# Editing a two-helix minibinder against a FERM domain-containing protein

The starting design is a 63-residue minibinder, made of two helices joined by a glycine-rich loop. It lies against a largely helical surface of its target, a FERM domain-containing protein from Euacanthomorphacea. Every structure here is a computer model, and every binding outcome is a prediction drawn from those models rather than a measurement.

Target sequence: MACFRGNQEEFYGEVLLLDERKITLTDEKGIKKSSKATAILQQVFSHLNMVEVKFFGLRFCDNKQRTHWLDPSKTLSQHRDLIGPPYIFYFGVKFYTEDPLKLKEETRWQFYLQVCQDVRRGRLPCPPHLRPRLFALMLQGEKMFVLFLQTPKKKNEMEEDHRGKKKKRLKKKKEVT

Starting design: MSESEFQRLFRQLMRNFRELIREVAEYLKELEKGGGGDSDSEYALNVYRILKILFIFFLDIYF

Backbone model:
């Protein structure tokens, strides 16, 4: 007869993604305090269907609202400043590529989402004299993107690019009256 | 919005991106000549990379 052992607390955490969705982390999914950060990252990359993994990491906030990168070579329990439950992680770009043309489409999309998030939250890692111009450019680009999505053909093509994982060129057409 | 107005705004956006990318590249060159601080060079490089990513993304949307 197997001995029953109850009352062990269940691990609960979340990974906040760059598209404002989240992944839950539970014992049922194989995540515990003894797990390495790489286990969480692998679940994120599987969810996003990504293979270019070296650019990304997970951040967490300590009790003084300072952010830290999770060390992928350590277990969660080895991170002194990590607080929880719930254990909250923020997926993001850790290392920017020098050549974004070489990125696969799904990877480039995550880089774009990261930049949009940083601009909207006022977290621009740039020299102060260039910050207003970068912000103005991002707002101008966001305005153009919103106008682009209001064109039914272009909206469908953008949604297809997201699902298909293929690079897709957008073509403008004049609307017929 | 008309298609011609959309195209004009898009060309202006891409021109503004190219101009800022050029200015950041010039700034990086001046930092190398003057032996600028590592933190200034790191920030400028991050901005340059961000601009290139955005430039390519908007090209992919349009073309």
């Amino acid at each position: 007869m197997a001995c029953f052992r109850g009352n062990q607390e269940e691990f609960y955490g979340e990974v906040l993604l760059l598209d404002e969705r989240k992944i839950t982390l539970t014992d049922e999914k194989g995540i515990k305090k003894s797990s390495k950060a790489t286990a969480i990252l692998q679940q994120v990359f599987s969810h996003l269907n990504m293979v270019e993994v070296k650019f990304f990491g997970l951040r967490f906030c300590d009790n003084k609202q300072r952010t830290h990168w999770l060390d992928p070579s350590k277990t969660l329990s080895q991170h002194r400043d990590l607080i929880g439950p719930p254990y909250i992680f923020y997926f993001g770009v850790k290392f920017y590529t020098e050549d974004p043309l070489k990125l696969k489409e799904e990877t480039r999309w995550q880089f774009y989402l990261q930049v949009c998030q940083d601009v909207r939250r006022g977290r621009l890692p740039c020299p102060p004299h260039l910050r207003p111009r970068l912000f103005a450019l991002m707002l101008q680009g966001e305005k153009m993107f919103v106008l682009f999505l209001q064109t039914p053909k272009k909206k469908n093509e953008m949604e297809e690019d997201h699902r298909g994982k293929k690079k897709k060129r957008l073509k403008k057409k004049k609307e017929v009256t | 919005m008309s298609e011609s107005e959309f195209q004009r705004l898009f060309r202006q956006l891409m021109r503004n991106f190219r101009e800022l990318i050029r200015e950041v590249a010039e700034y990086l060159k001046e930092l190398e000549k003057g032996g600028g601080g590592d933190s200034d060079s790191e920030y400028a490089l991050n901005v340059y990379r961000i601009l290139k990513i955005l430039f390519i993304f908007f090209l992919d949307i349009y073309f």

The binder's first helix lays F6, L9, L13, F17 and L20 along a strip of the target that includes L137, G141, M144 and F148. Beside them, binder N16 hydrogen-bonds to target Q140, and binder E23 forms a salt bridge with target R133. The second helix runs from the target's P125 and C126, past Y96, P100 and Y112, to F145 and F148.

Each mutant is built on the baseline, the best design up to that point, and compared with it. Edited positions always belong to the binder.

## I61L

What happens when isoleucine becomes its isomer, leucine, at the end of the second helix?

Prediction: Binding is improved, and I61L enters the baseline. Both side chains rest against the target's F145, F148 and L170, so the contacts alone do not explain the gain. Leucine branches farther from the backbone and generally suits a helix better, which may let it settle more comfortably against the aromatic rings.

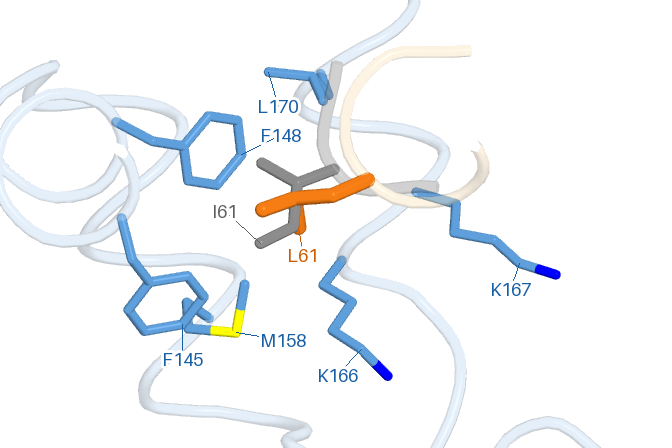
I61L near target F145, F148 and L170, with the old side chain in gray, the new one in orange and target residues in blue. Only one of the repeated predictions is pictured each time, with dashes for its possible hydrogen bonds; the text goes by what most predictions agree on, which may be fewer bonds.

## I53M and L61K

How does the second helix respond to methionine in its middle and lysine at its end?

Prediction: The pair greatly weakens binding. Binder I53 touches the target's Y96, P100 and F111, whereas methionine keeps P100 and reaches L101. K61 trades leucine's hydrophobic partners for a salt bridge with target E105. The binder shifts, bringing its Y62 onto target F148 and breaking the hydrogen bond from N16 to target Q140. The salt bridge probably cannot repay the lost packing, though neither edit can be blamed alone.

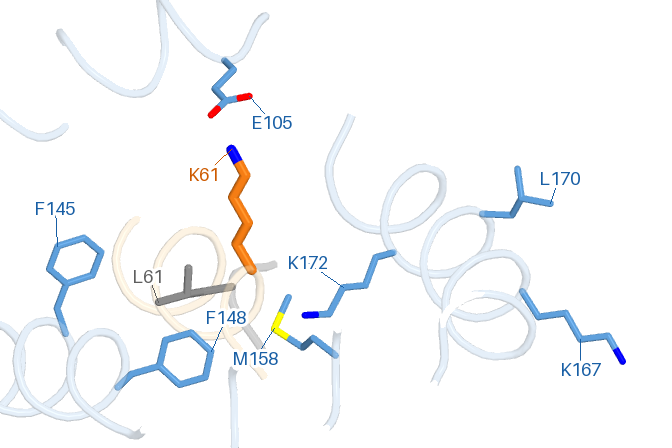
L61K with target E105, F145, F148 and L170.

## F6Y

Does one added hydroxyl matter near the start of the first helix?

Prediction: The result is a large loss. Binder F6 lies against the target's M144 and F148, while tyrosine holds only M144. A hydroxyl is costly to bury without a partner, and it may push the ring away from this oily patch.

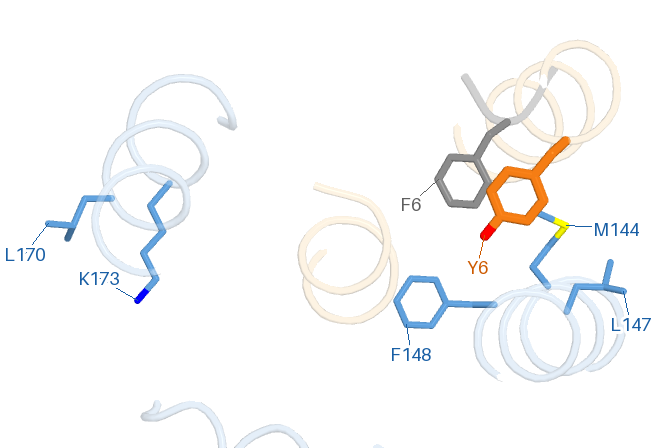
F6Y beside target M144, L147 and F148.

## F57I

What if an aromatic ring late in the second helix becomes a branched aliphatic group?

Prediction: Binding is sharply reduced. Binder F57 nestles among the target's W109, Y112 and F145. Isoleucine keeps Y112 and meets R108 but loses the other two rings, while binder L20 picks up target L130. This aromatic cluster appears to need the reach and flat face of phenylalanine.

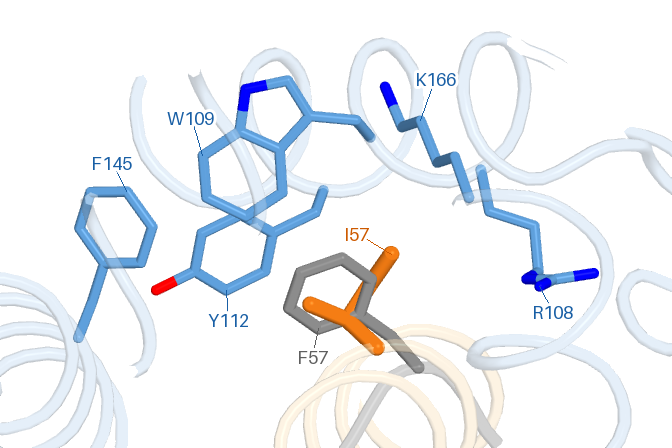
F57I with target R108, W109, Y112 and F145.

## Q12H

What does histidine do in place of glutamine at position 12 of the first helix?

Prediction: This edit weakens binding severely. Binder Q12 only grazes target Q140, yet with histidine the model finds no reliable placement for the binder. So faint a contact does not account for a loss this large.

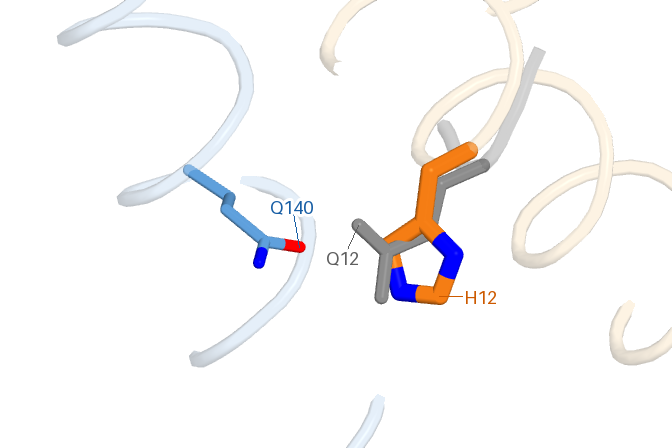
Q12H next to target Q140.

## L13Q

How does a polar side chain of similar size fare in the middle of the first helix?

Prediction: A large loss follows. Binder L13 covers the target's Q140, G141 and M144, and the glutamine mutant has no dependable bound arrangement. Glycine's lack of a side chain leaves a hollow on a helix surface, and a nonpolar group probably fills it better than an amide that must shed water.

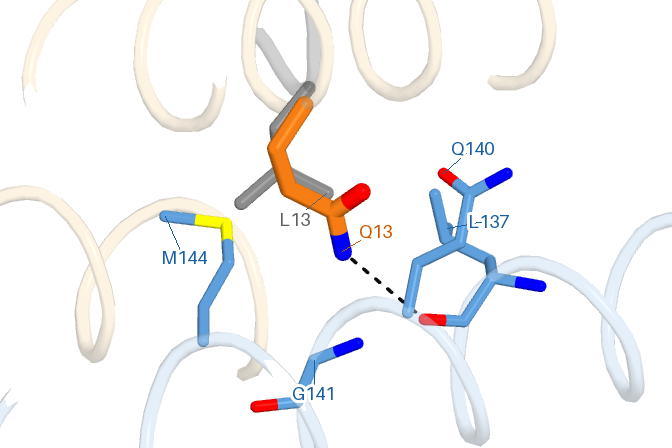
L13Q with target L137, Q140, G141 and M144.

## L9F and D40V

What comes of a ring early in the first helix and a valine early in the second?

Prediction: Binding is much reduced. In the baseline, L9 leans on target M144 and D40 has no lasting partner on the target. The mutant cannot be placed with confidence. Phenylalanine might crowd the interface, or valine might unsettle the start of its helix, but the effects cannot be separated.

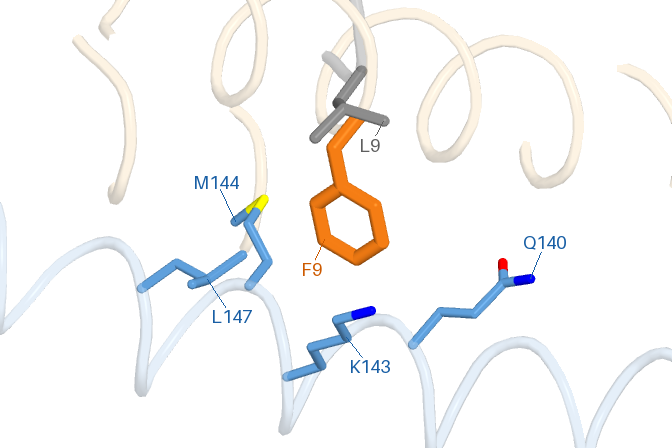
L9F near target Q140, K143, M144 and L147.

## L13V and Y27E

What if the first helix takes a smaller side chain at 13 and an acidic one at 27?

Prediction: Together the edits weaken binding. V13 keeps the target's Q140 and M144 but no longer reaches G141. Binder Y27 rests on target P127 and H129, which glutamate merely brushes. Binder L9 and F58 find new contacts with target K143 and M144 respectively, but N16 loses its hydrogen bond. Both edits remove nonpolar surface, so either could contribute.

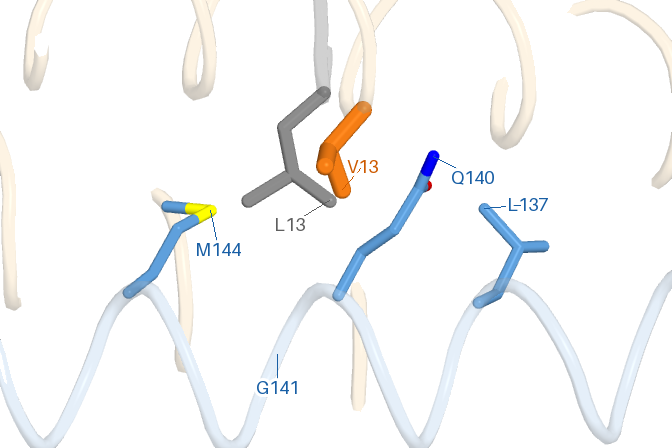
L13V with target L137, Q140, G141 and M144.

## L20Y

How does tyrosine compare with leucine farther along the first helix?

Prediction: Binding is reduced. Binder L20 sits against the target's R133, L134 and L137. Tyrosine keeps these, adds L130 and hydrogen-bonds to that residue's backbone. The richer contacts do not explain the loss, although fitting a bulky ring here may carry a cost of its own.

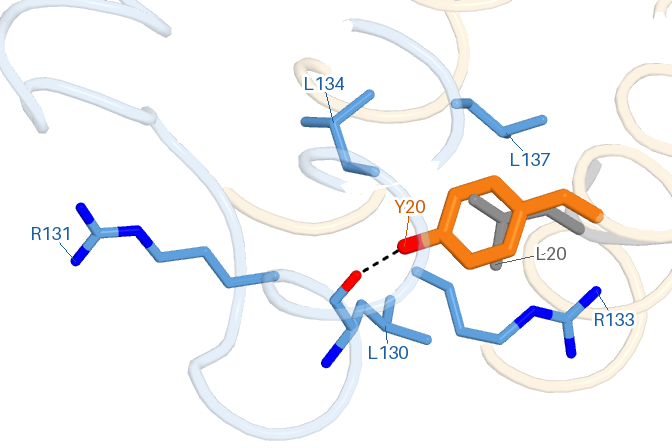
L20Y among target L130, R133, L134 and L137.

## L61F and F63L

What happens when leucine and phenylalanine trade places near the binder's C-terminus?

Prediction: The swap brings a large loss. Baseline L61 contacts the target's F145, F148 and L170, while F63, in the tail, only skims L170 and K171. No convincing complex emerges for the mutant. A ring may be too large at 61, but the edit at 63 could also be responsible.

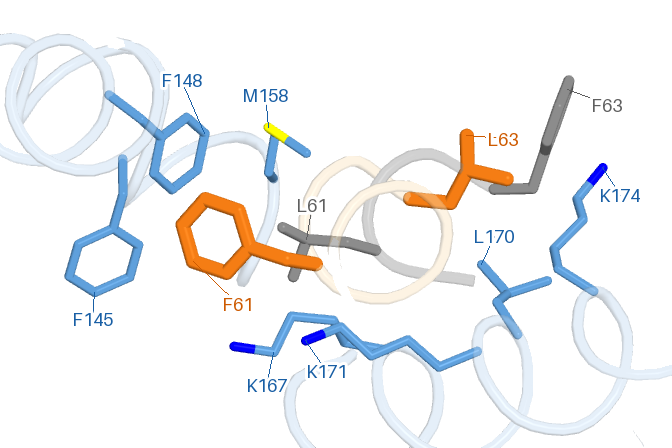
L61F and F63L near target F145, F148, L170 and K171.

## L13F

What does phenylalanine do at position 13 of the first helix?

Prediction: Binding is essentially unchanged, and the baseline keeps leucine. The ring retains leucine's contacts with the target's Q140, G141 and M144 and extends to L137. Binder Y62 also meets target F148. Given the glutamine result, nonpolar character seems to matter here, while extra bulk is simply tolerated.

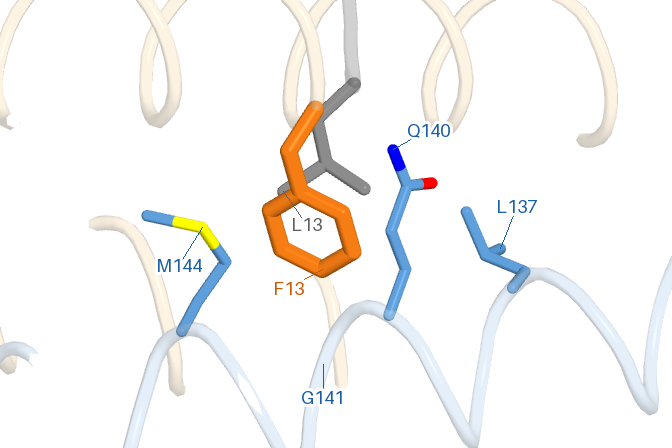
L13F with target L137, Q140, G141 and M144.

## D60T

What if an aspartate near the end of the second helix becomes a neutral threonine?

Prediction: The edit strengthens binding, so D60T joins I61L in the baseline. Binder D60 forms a salt bridge with target R108 and touches K167. Threonine instead hydrogen-bonds to R108 and packs against it. Binder I53 gains target V115, while R49 and I50 lose packing with target E98 and Y96 respectively. Threonine may suit arginine's mix of polar tip and nonpolar stem, and it is cheaper than a charge to strip of water.

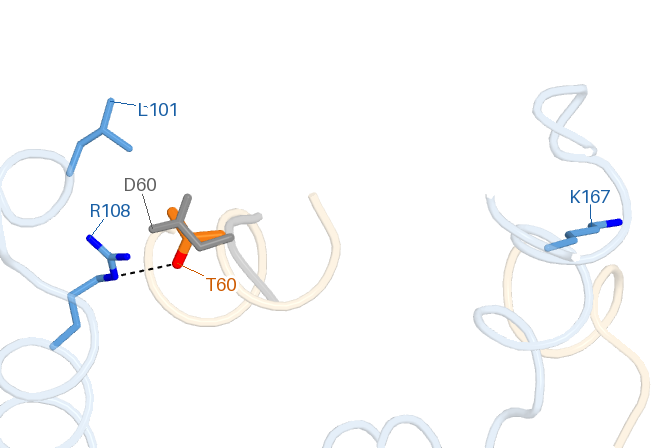
D60T beside target L101, R108 and K167.

## L51M

Can a flexible methionine stand in for leucine midway along the second helix?

Prediction: Binding drops steeply. Both residues touch target L134, so the local contact offers little explanation. On the other helix, N16 loses its hydrogen bond to target Q140, hinting that methionine may alter how the two helices sit together.

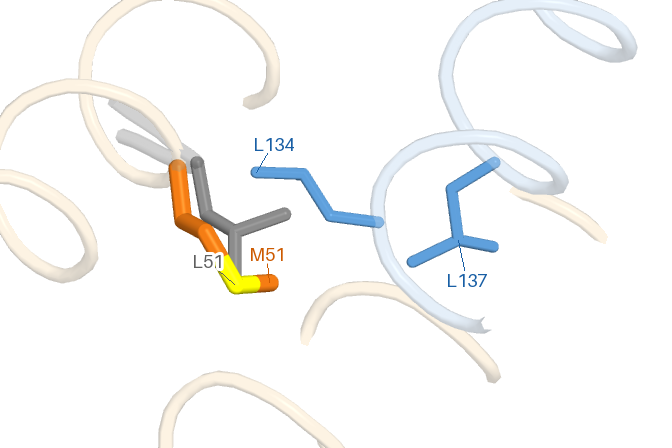
L51M near target L134 and L137.

## I56A and Y62E

What follows from alanine in the second helix and glutamate in the tail?

Prediction: The pair yields a gain, and both edits are carried forward. A56 keeps isoleucine's contacts with the target's P100 and L101, and adds packing and a backbone hydrogen bond with R108. Binder Y62 only just reaches target F148 and K153, and E62 has no steady partner. Binder L54 and F63 gain contacts with target M138 and F148 respectively. Alanine may let the helix sit closer, but glutamate could also help near the target's lysine-rich tail, so the credit stays with the pair.

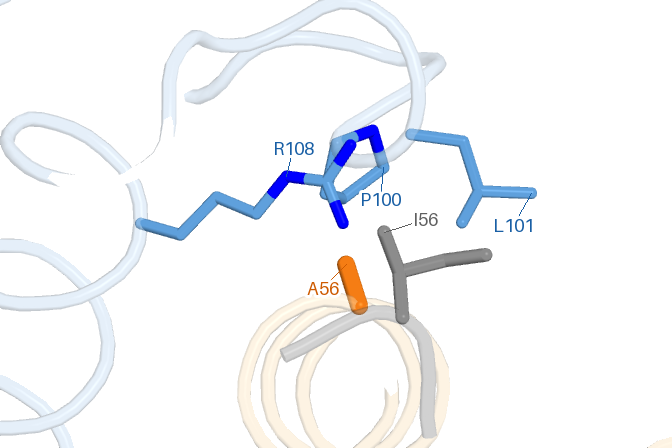
I56A with target P100, L101 and R108.

## F6H and L9M

How do histidine and methionine fare on neighboring turns of the first helix?

Prediction: Binding is reduced. Baseline F6 now spans the target's M144, L147 and F148, but histidine hardly reaches even M144. M9 keeps leucine's contact with M144 and adds L147. Farther along, binder L20 slides from target R133 and L137 to L134, and binder N46 loses a hydrogen bond to the backbone of target P125. A more polar ring at 6 is a plausible cause, as with F6Y, though this mutant does not isolate it.

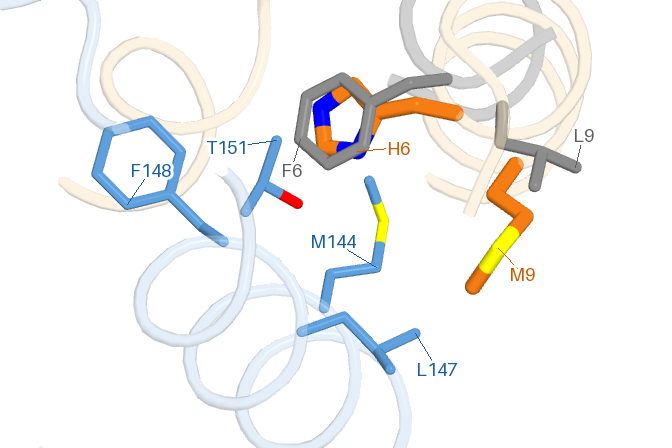
F6H and L9M with target M144, L147 and F148.

## F6I and L13D

What about isoleucine at 6 and aspartate at 13, both in the first helix?

Prediction: These edits weaken binding greatly. I6 gives up the target's L147 and F148 and only brushes M144. D13 keeps Q140 and M144 but leaves G141. Binder F63 moves onto target M144 and L147, and the N16 hydrogen bond disappears. Losing the ring and placing a charge at a nonpolar position could each be costly.

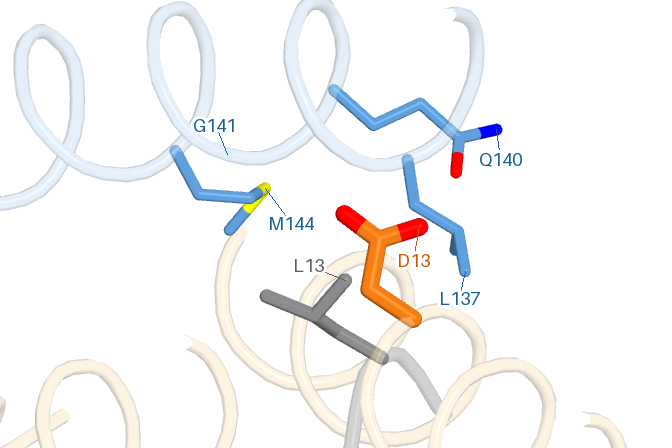
L13D near target L137, Q140, G141 and M144.

## I53F

How does a larger hydrophobic residue behave in the middle of the second helix?

Prediction: The outcome is a large loss. Binder I53 fits among the target's Y96, P100, F111 and V115, while phenylalanine retains only P100 and F111. Methionine also lost Y96 in the earlier double mutant, suggesting that this pocket prefers a compact, branched shape.

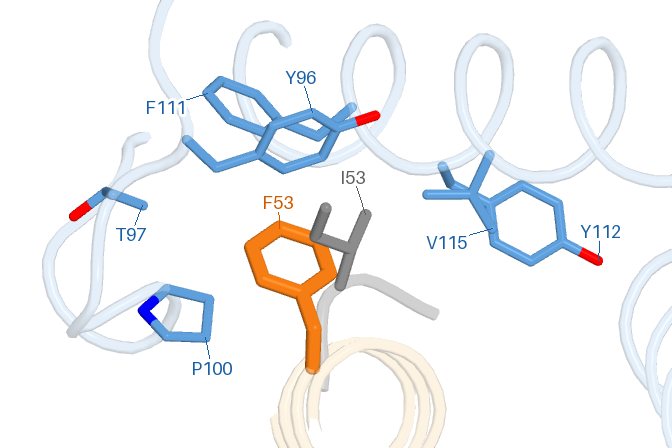
I53F among target Y96, P100, F111 and V115.

## L61I

What does restoring the original isoleucine at the end of the second helix do on this baseline?

Prediction: The reversal weakens binding. L61 here touches the target's M144, F145 and F148, and isoleucine loses M144. Binder F6 also lets go of target L147, and N16 of target Q140. Leucine is thus favored in two different backgrounds, probably for its shape.

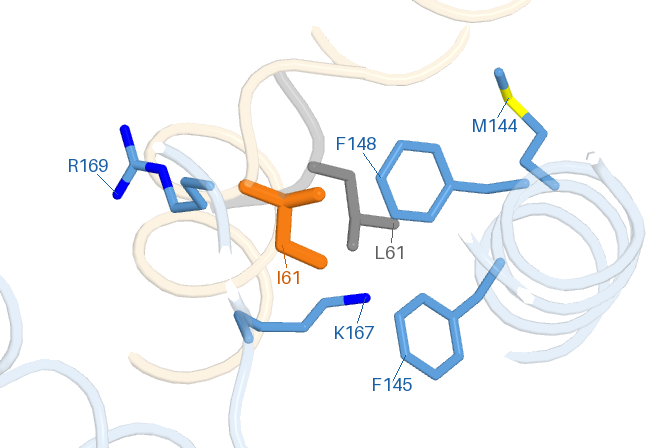
L61I with target M144, F145 and F148.

## V47T and F58K

How does the second helix respond to a hydroxyl at 47 and a positive charge at 58?

Prediction: Binding is far weaker. In the baseline, V47 rests on target C126, and F58 on target Y112 and G141. The model cannot settle on a position for the mutant. Both edits put polar groups where nonpolar ones meet the target, and their shares of the loss are unknown.

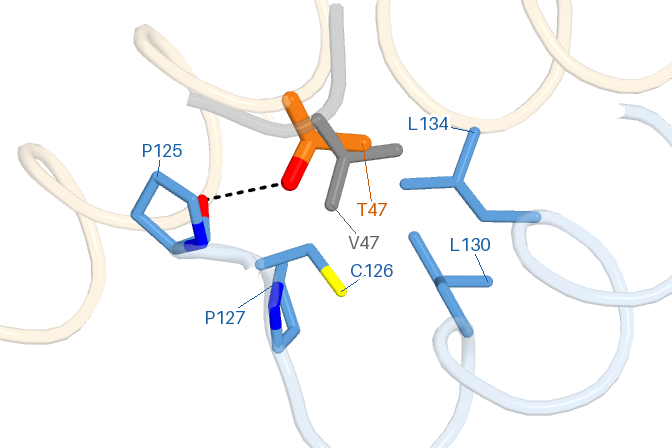
V47T near target P125, C126 and P127.

## What this target wants from a binder

The best design carries I56A, D60T, I61L and Y62E. Its interface is modeled with confidence, and its predicted binding is greatly improved over the start.

Final design: MSESEFQRLFRQLMRNFRELIREVAEYLKELEKGGGGDSDSEYALNVYRILKILFAFFLTLEF

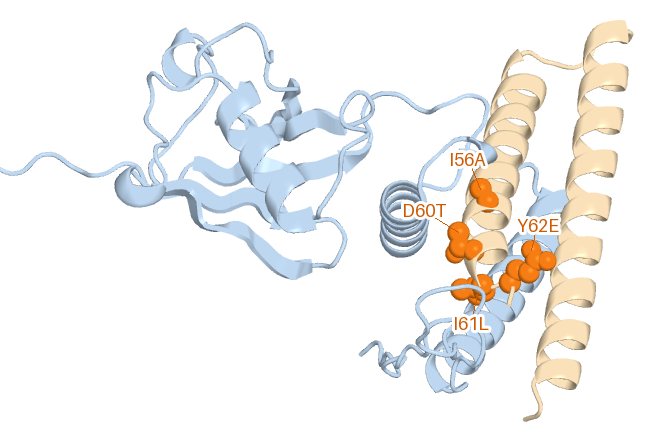
The final complex, with the target in pale blue, the binder in pale orange and side chains that differ from the start as orange spheres.

On the binder's first helix, the predictions favor nonpolar side chains along the target's strip from L137 to F148: phenylalanine at 6, leucine or phenylalanine at 13, and leucine over tyrosine at 20. They also favor keeping Q12, for unclear reasons. The hydrogen bond from binder N16 to target Q140 vanishes in several weaker mutants and may signal a well-seated helix.

On the second helix, they favor isoleucine at 53 for the pocket by target Y96 and F111, and phenylalanine at 57 for the cluster of W109, Y112 and F145. Leucine is preferred at 51 and 61. Beside target R108, the models favor threonine over aspartate at 60, and alanine at 56 when paired with glutamate at 62. Binder L9, Y27, V47 and F58 also line the interface, but were changed only in pairs.

The predictions argue against adding polar or charged groups to the hydrophobic face, and against assuming that similar residues are interchangeable. Extra bulk, an added hydrogen bond or a new salt bridge does not guarantee a predicted gain, and the fit of each side chain appears to count for more.